Interviewer: What is the target?

Designer: A DUF559 domain-containing protein, possibly just one domain of it.

Interviewer: The target sequence is MKAMLKLDDEVAGCNLTAARLYGLPLPAHLNERSVHVVTPALNASMTRPGVALHRYKELRTSSFFDLPLISVPQLFVELAPILNVAELTTLGEAAIGPWHGEALTSLSSLRREVTDRDRIHDRKTTESALEMMREGVDSPRETWLRLWLINHGFPEPVIHPAIRCSVVPGVLHPDLGYPEKKVAIEYEGDHHRSSDAQFAADNRRLEALNAAGWTVLRVSKKTNMMQFARILKHHLT

The starting nanobody, numbered sequentially like the target, is QVQLQESGGGLVQPGGSLRLSCAASGSISDIDSMGWYRQPPGKQREWVATISSEGFTNYADSVKGRFAISRDNAKNTVYLQMNDLKPEDTAVYYCNALKGLRFSWGQGTQVTVSS

Predicted complex (target, then binder):
């Protein structure tokens, strides 16, 4: 991939190639191996095995670790035809969030890209994702869980609610919550190999939340989500 | 596109009841949830109640115990039974539907609670 982007100074990475190089989340079923590149030169051609050439007159690029890539706002719009709303929302929240330190773009820049364009191949998907996007989301799993709750008729949860617990210094931030009901929801990763120190720290955190009167519900990839929904409903009633 | 039509609004005295209806048409397969929002005079739209395709219901605290959301899947219609109405329930009530993470909205129906 890097070598292909350095072969022609007039091309930039785009599409799935740029998303991967930016470190943005993609669904697992998008496993295409082609290298996607884009040029503003509408008459350009390139015949190389495994290379997909795209043409876009109004291309804007960014230098990302010395690689020329399509700008993130343009990438967001480019990917809408091949992602669903949830997938594009997840990618967009990663792009504006603290996932890799500095945000790659802003929500306002994404909205401006959509507003300034005369033509968007999938305007509905793009606009729906923008409507669902929130700032400050830390992982695709948090995005998935938030959207799952909305889809199943729950009120939209607060992202990283601030919980002051008297038994620990500072403020705790579970993944999601309903502060008016003192319900916190945490997505548990697949961590069968957590250290003894991490396990003890997790238990102290749970004890502090419980002591502050919060119910903590945990979700993992093995959770029966309909059973979780019934339990959550009970605590929100 | 999901198309929504509300009905059943009107004028009612405090303590009275109304039943709102919201009929869905168009591309209605696989609607994930339907719900009601309201916009009081001079205020922002606020959530009232939601019902999922699995039948889970949720309510704003201000209406719990007084309002009941239900659905008739055969008619693709969602109802809001509003009991013990108070002047603060006065608003334009909007139906919505969520499908594929896209919201569709009705045009609204006025509910006025006044003596």
């Amino acid at each position: 991939m890097k070598a292909m982007l350095k072969l022609d100074d007039e091309v930039a990475g785009c599409n799935l190639t740029a998303a991967r190089l930016y470190g943005l989340p993609l669904p697992a079923h998008l496993n295409e191996r082609s290298v996607h590149v884009v040029t503003p030169a509408l008459n350009a051609s390139m015949t190389r095995p495994g290379v997909a050439l795209h043409r876009y007159k109004e291309l804007r690029t960014s230098s990302f670790f010395d690689l020329p890539l399509i700008s993130v706002p343009q990438l967001f719009v480019e990917l809408a035809p091949i992602l669903n709303v949830a997938e594009l929302t997840t990618l967009g929240e990663a792009a504006i969030g603290p996932w890799h330190g500095e945000a790659l773009t802003s929500l306002s820049s994404l909205r401006r890209e959509v507003t300034d364009r005369d033509r968007i191949h999938d305007r509905k998907t793009t606009e729906s994702a923008l409507e669902m996007m929130r700032e400050g989301v830390d992982s695709p799993r948090e995005t998935w869980l938030r959207l799952w709750l909305i889809n199943h008729g729950f009120p939209e949860p607060v992202i990283h609610p601030a919980i002051r617990c008297s038994v620990v210094p500072g403020v705790l931030h579970p993944d999601l919550g309903y502060p008016e009901k003192k319900v916190a929801i945490e997505y548990e990763g697949d961590h069968h190999r957590s250290s003894d120190a991490q396990f003890a720290a997790d238990n102290r955190r749970l004890e502090a939340l419980n002591a502050a009167g919060w119910t903590v519900l945990r979700v993992s990839k093995k959770t029966n989500m309909m059973q979780f929904a019934r339990i959550l409903k009970h605590h929100l009633t | 596109q999901v198309q929504l039509q509300e009905s059943g609004g009107g004028l009612v005295q405090p303590g009275g009841s109304l039943r709102l209806s919201c009929a869905a048409s168009g591309s209605i397969s696989d609607i994930d949830s339907m719900g009601w929002y309201r916009q009081p005079p001079g205020k922002q739209r606020e959530w009232v109640a939601t019902i999922s395709s699995e039948g889970f219901t949720n309510y704003a605290d201000s209406v719990k115990g007084r309002f009941a959301i239900s659905r008739d899947n055969a008619k693709n219609t969602v109802y809001l039974q509003m009991n013990d109405l108070k002047p603060e329930d006065t608003a334009v009530y909007y139906c919505n539907a969520l499908k594929g993470l896209r919201f569709s909205w009705g045009q609204g129906t006025q509910v006025t609670v006044s003596s």

Where is the site?

Designer: It spans target helices bearing V85, T125, M132, I150, K181 and L236, plus the G153–P155 loop. Every structure here, and every verdict on binding, comes from computation rather than measurement.

Interviewer: The first candidate makes the nanobody changes F56→L, L98→G and L101→Y. F56 rests against target M226, A229 and R230, L98 against I150, and L101 among V85, A86, M132, L147 and N151. Is the predicted effect enhancing, neutral or detrimental?

Designer: Strongly detrimental, with no reliable placement on the target. Glycine removes a hydrophobic contact and tyrosine may crowd the pocket, but the effects can't be separated.

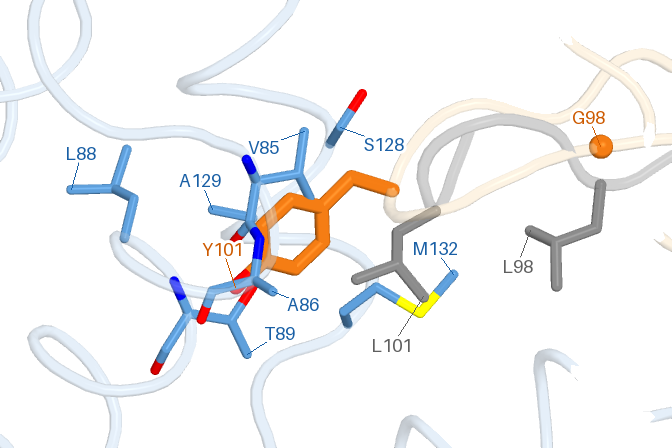
L101→Y and L98→G overlaid on the earlier pose near target V85, A86 and M132, with old side chains gray, new ones orange and target residues blue. Dashes in these pictures mark polar contacts in a single prediction; the discussion ignores those that don't recur across predictions.

Interviewer: Next, N58→T and R102→G. N58 hydrogen-bonds to the backbone of target G153 and touches F154 and P155; R102 lies against K124 and bonds to T125 and S128. Does predicted binding rise?

Designer: No, it falls sharply, and no dependable pose emerges. Glycine can't make those side-chain bonds, and threonine may be too short.

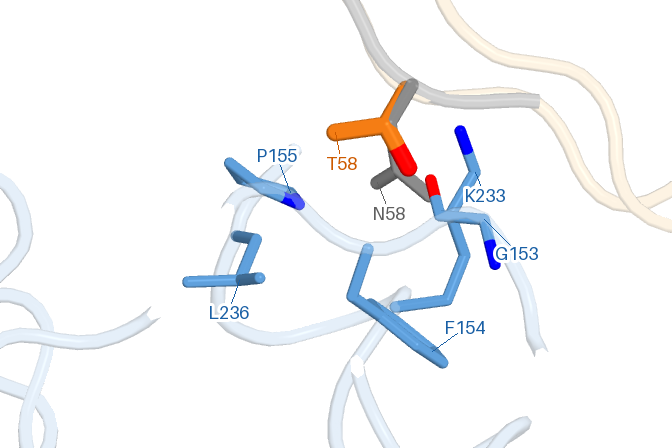
N58→T overlaid on the earlier pose, beside target G153, F154 and P155.

Interviewer: Take F56→W and T57→N in CDR2. F56 meets target M226, A229 and R230; T57 hydrogen-bonds to K233. Is the pair neutral in the prediction?

Designer: No, it's very detrimental, leaving the docking uncertain. Tryptophan may be too bulky, or asparagine may disturb the bonds to K233.

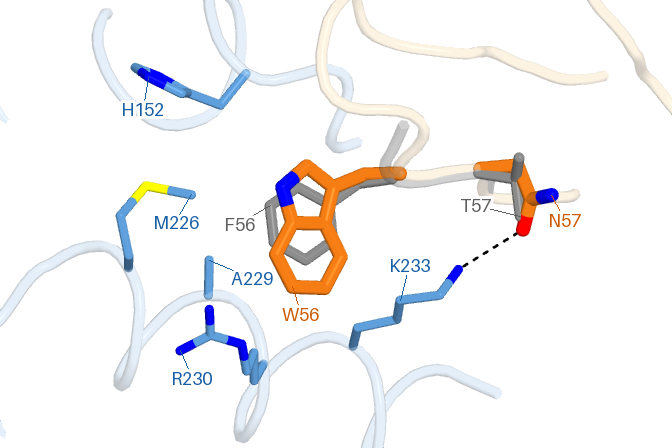
F56→W and T57→N near target M226, R230 and K233.

Interviewer: Quick check on F56→V with N58→Y, giving up the ring by target M226 and the amide by G153: predicted gain, loss or wash?

Designer: Gain, making this the running best. V56 only grazes target T237, while Y58 lies against F154, P155, L236 and T237. Nanobody E54 gains a salt bridge to target K233, and Y59 and D61 gain backbone hydrogen bonds to K181 and E180, although contacts around N151–G153 loosen. The tyrosine ring plausibly suits this largely hydrophobic patch, but valine may contribute too.

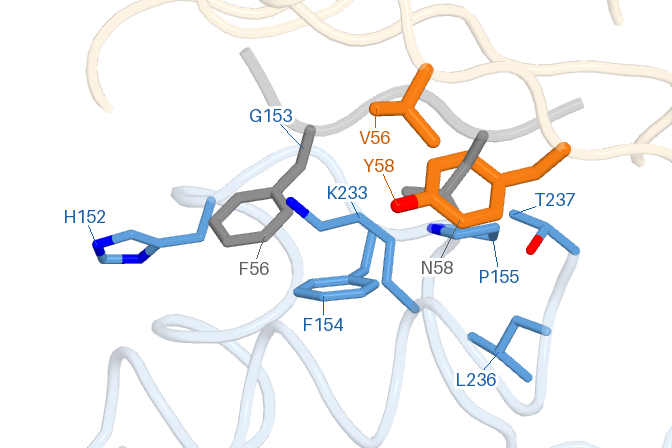
N58→Y and F56→V near target F154, P155, L236 and T237.

Interviewer: On that design come D32→Q and R102→D. D32, in CDR1, brushes target N151 and G153; R102, in CDR3, bonds to T125, S128 and the K124 backbone. Are they tolerated without predicted loss of affinity?

Designer: No, much is lost. Q32 still brushes N151, but D102 holds no stable contact. The nanobody shifts, gaining framework contacts with target E131, M133 and E156 while losing the backbone bonds to E180 and K181. The shorter, oppositely charged aspartate may be responsible.

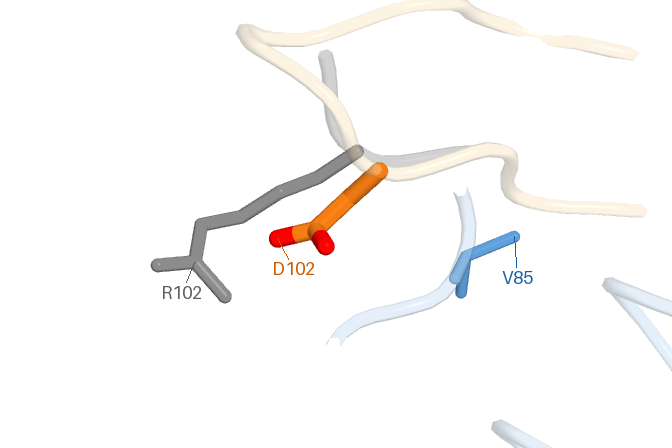
R102→D near target V85, with the old binder overlaid on the new pose.

Interviewer: Y58→R alone replaces the ring against target F154, P155, L236 and T237. What is the expected affinity change?

Designer: A large decrease, with no trustworthy pose. This isolates position 58: a flexible, charged chain probably covers that patch poorly.

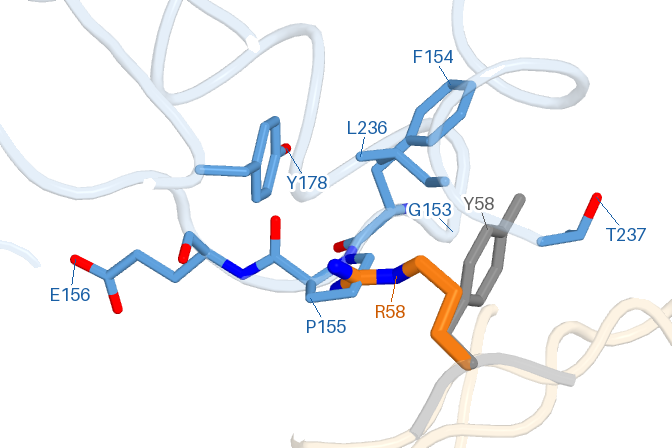
Y58→R overlaid on the earlier pose, near target F154, P155 and L236.

Interviewer: Now S52→Y and G100→Y. S52 skims target G153, and G100 skims V85 and N151. How would you classify the predicted effect?

Designer: Heavily detrimental; the nanobody finds no convincing position. One or both sites may lack room for a ring.

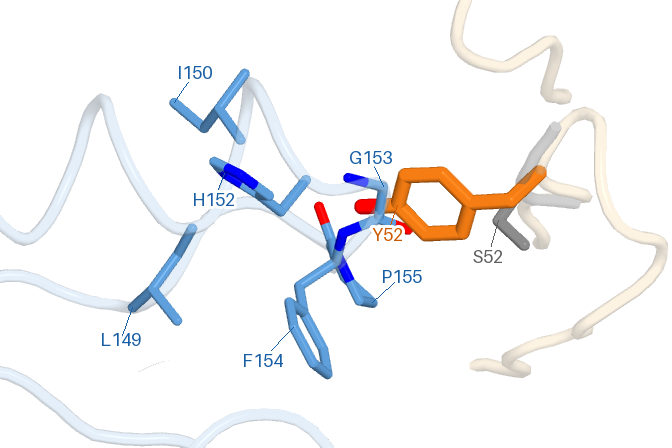
S52→Y overlaid on the earlier pose, near target H152 and G153.

Interviewer: Consider T50→Q, L98→I and F103→V. T50 lightly touches target G153 and P155, L98 contacts I150, and F103 covers E131 and M132. Does modelled binding go up?

Designer: No, it drops steeply, and the pose is unresolved. Valine might be too small to reach M132, though any of the three could be responsible.

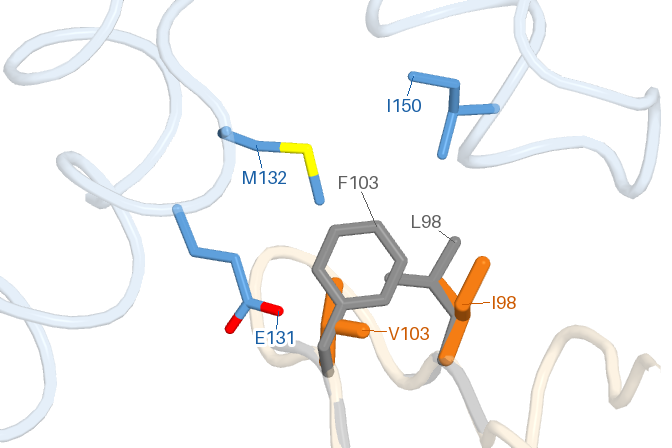
F103→V and L98→I overlaid on the earlier pose, by target E131, M132 and I150.

Interviewer: Y58→W, G100→F and F103→W enlarge the residues facing target F154, V85 and M132, respectively. Is that predicted to be neutral?

Designer: No, it's severely detrimental, without a credible pose. Crowding is plausible, but I can't say where.

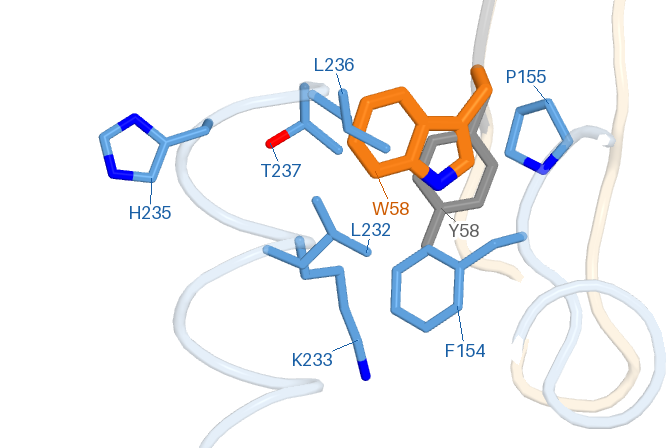
Y58→W overlaid on the earlier pose, near target F154, P155 and L236.

Interviewer: Within CDR3, take L98→I, G100→D and F103→L. The old residues meet target I150, the edge of V85 and N151, and E131 and M132, respectively. Gain, loss or wash in the model?

Designer: Gain, and this becomes the running best. I98 touches both I150 and M132, L103 keeps the phenylalanine's partners, and D100 remains peripheral. Nanobody S33, L101 and R102 add contacts with target G153, I150 and V85, respectively, though R102 loses its S128 bond. The aliphatic pair may fit better around M132, but no single change earns the credit.

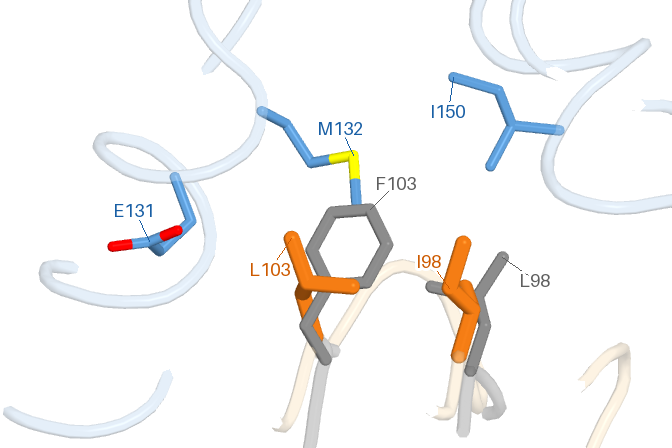
F103→L and L98→I beside target E131, M132 and I150.

Interviewer: From there, S52→G and T57→D. S52 now sits against target G153, and T57 just reaches T237. Is predicted affinity preserved?

Designer: No, affinity is lost. G52 has only a faint contact with G153, and D57 stays marginal at T237. Losing serine's packing may matter; the contacts say little about aspartate.

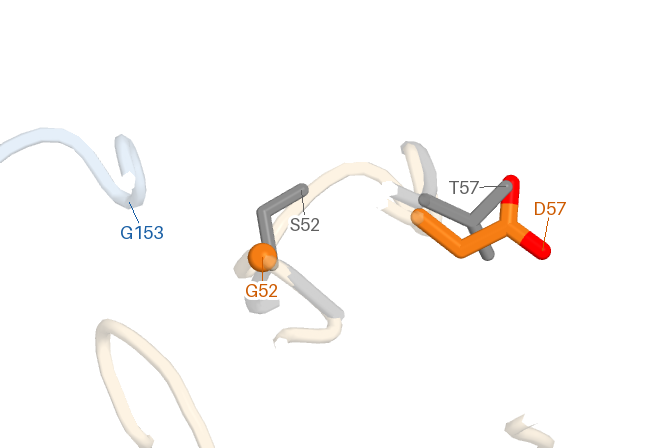
S52→G and T57→D, with target G153.

Interviewer: What is expected from T50→Q alone, where threonine hardly reaches target G153 and P155?

Designer: An increase, giving a new running best. Q50 hydrogen-bonds to the backbone of G153 and F154, probably because the longer side chain brings its amide within range. With both Q50 and I98 now accommodated, suspicion for their earlier combined loss falls on F103→V, although the backgrounds differ.

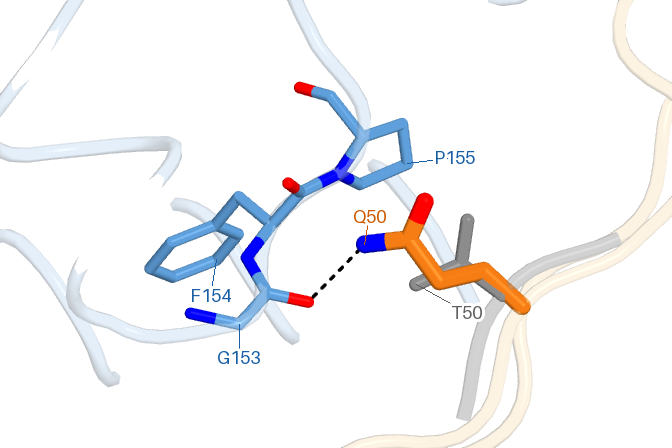
T50→Q beside target G153, F154 and P155.

Interviewer: Then R102→I with L103→F. R102 bonds to target T125, and L103 lies against E131 and M132. Enhancing, neutral or detrimental, as predicted?

Designer: Detrimental. I102 touches K124 but makes no hydrogen bond, while F103 has the same partners as leucine. The missing bond may explain it, though the ring could also fit less well.

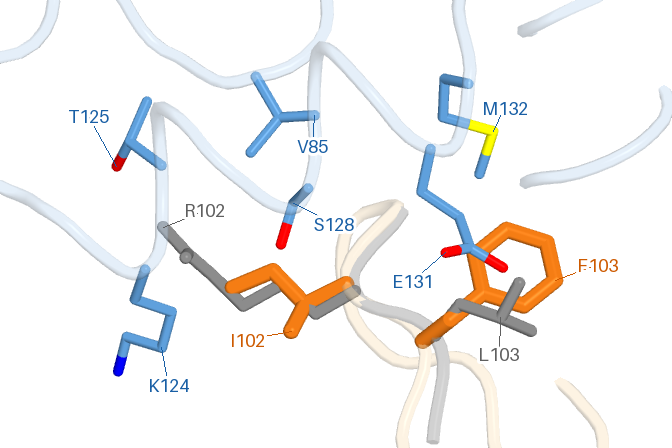
R102→I and L103→F near target K124, T125, E131 and M132.

Interviewer: And R102→T alone, again replacing the arginine bonded to target T125. Does computed binding rise?

Designer: No, it stays about flat, so the running best keeps arginine. T102 bonds to S128 instead, suggesting that a hydrogen bond to this helix matters more than positive charge.

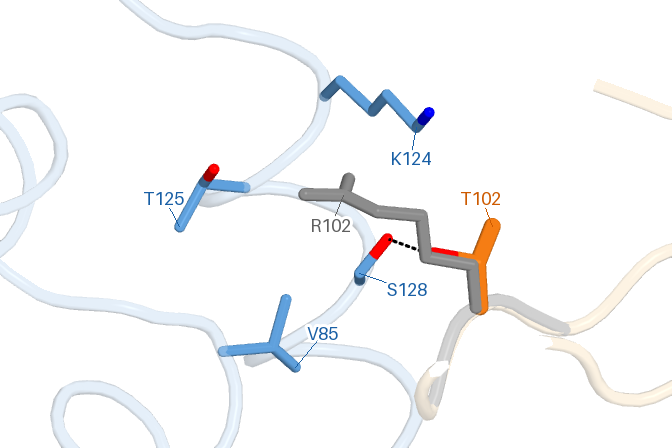
R102→T near target T125 and S128.

Interviewer: Which design is best overall?

Designer: The one carrying T50→Q, F56→V, N58→Y, L98→I, G100→D and F103→L. It has a confidently modelled interface and is predicted to bind far better than the start.

Its sequence is QVQLQESGGGLVQPGGSLRLSCAASGSISDIDSMGWYRQPPGKQREWVAQISSEGVTYYADSVKGRFAISRDNAKNTVYLQMNDLKPEDTAVYYCNAIKDLRLSWGQGTQVTVSS

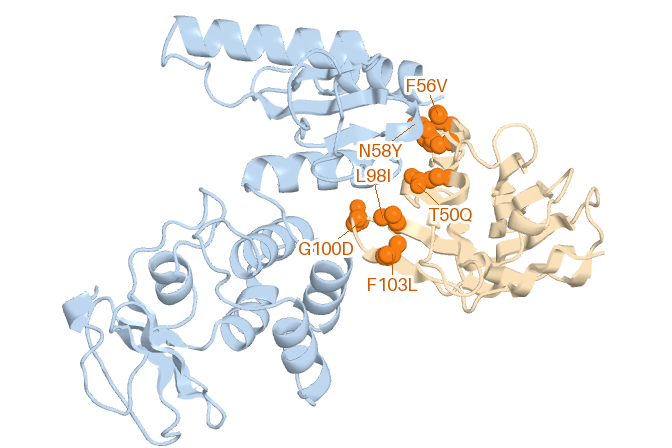
The whole final complex, with the target pale blue, the binder pale orange and side chains differing from the start as orange spheres.

Interviewer: What does this target want from a binder?

Designer: The predictions favor two hydrophobic contact areas. In CDR2, tyrosine at 58 covers target F154, P155 and L236, with framework W47 also on P155. In CDR3, aliphatic side chains at 98, 101 and 103 cover the surface formed by target V85, M132, L147 and I150.

Around these, they favor polar partners: glutamine at 50 for the target's loop backbone, arginine or threonine at 102 for T125 or S128, and acidic E54 and D61 for target K233 and K181.

They disfavor arginine at 58. More tentatively, since these changes came in groups, avoid rings at 52, 100 and 101, tryptophan at 56, 58 and 103, glycine at 52 and 98, valine at 103, and glycine, aspartate or isoleucine at 102.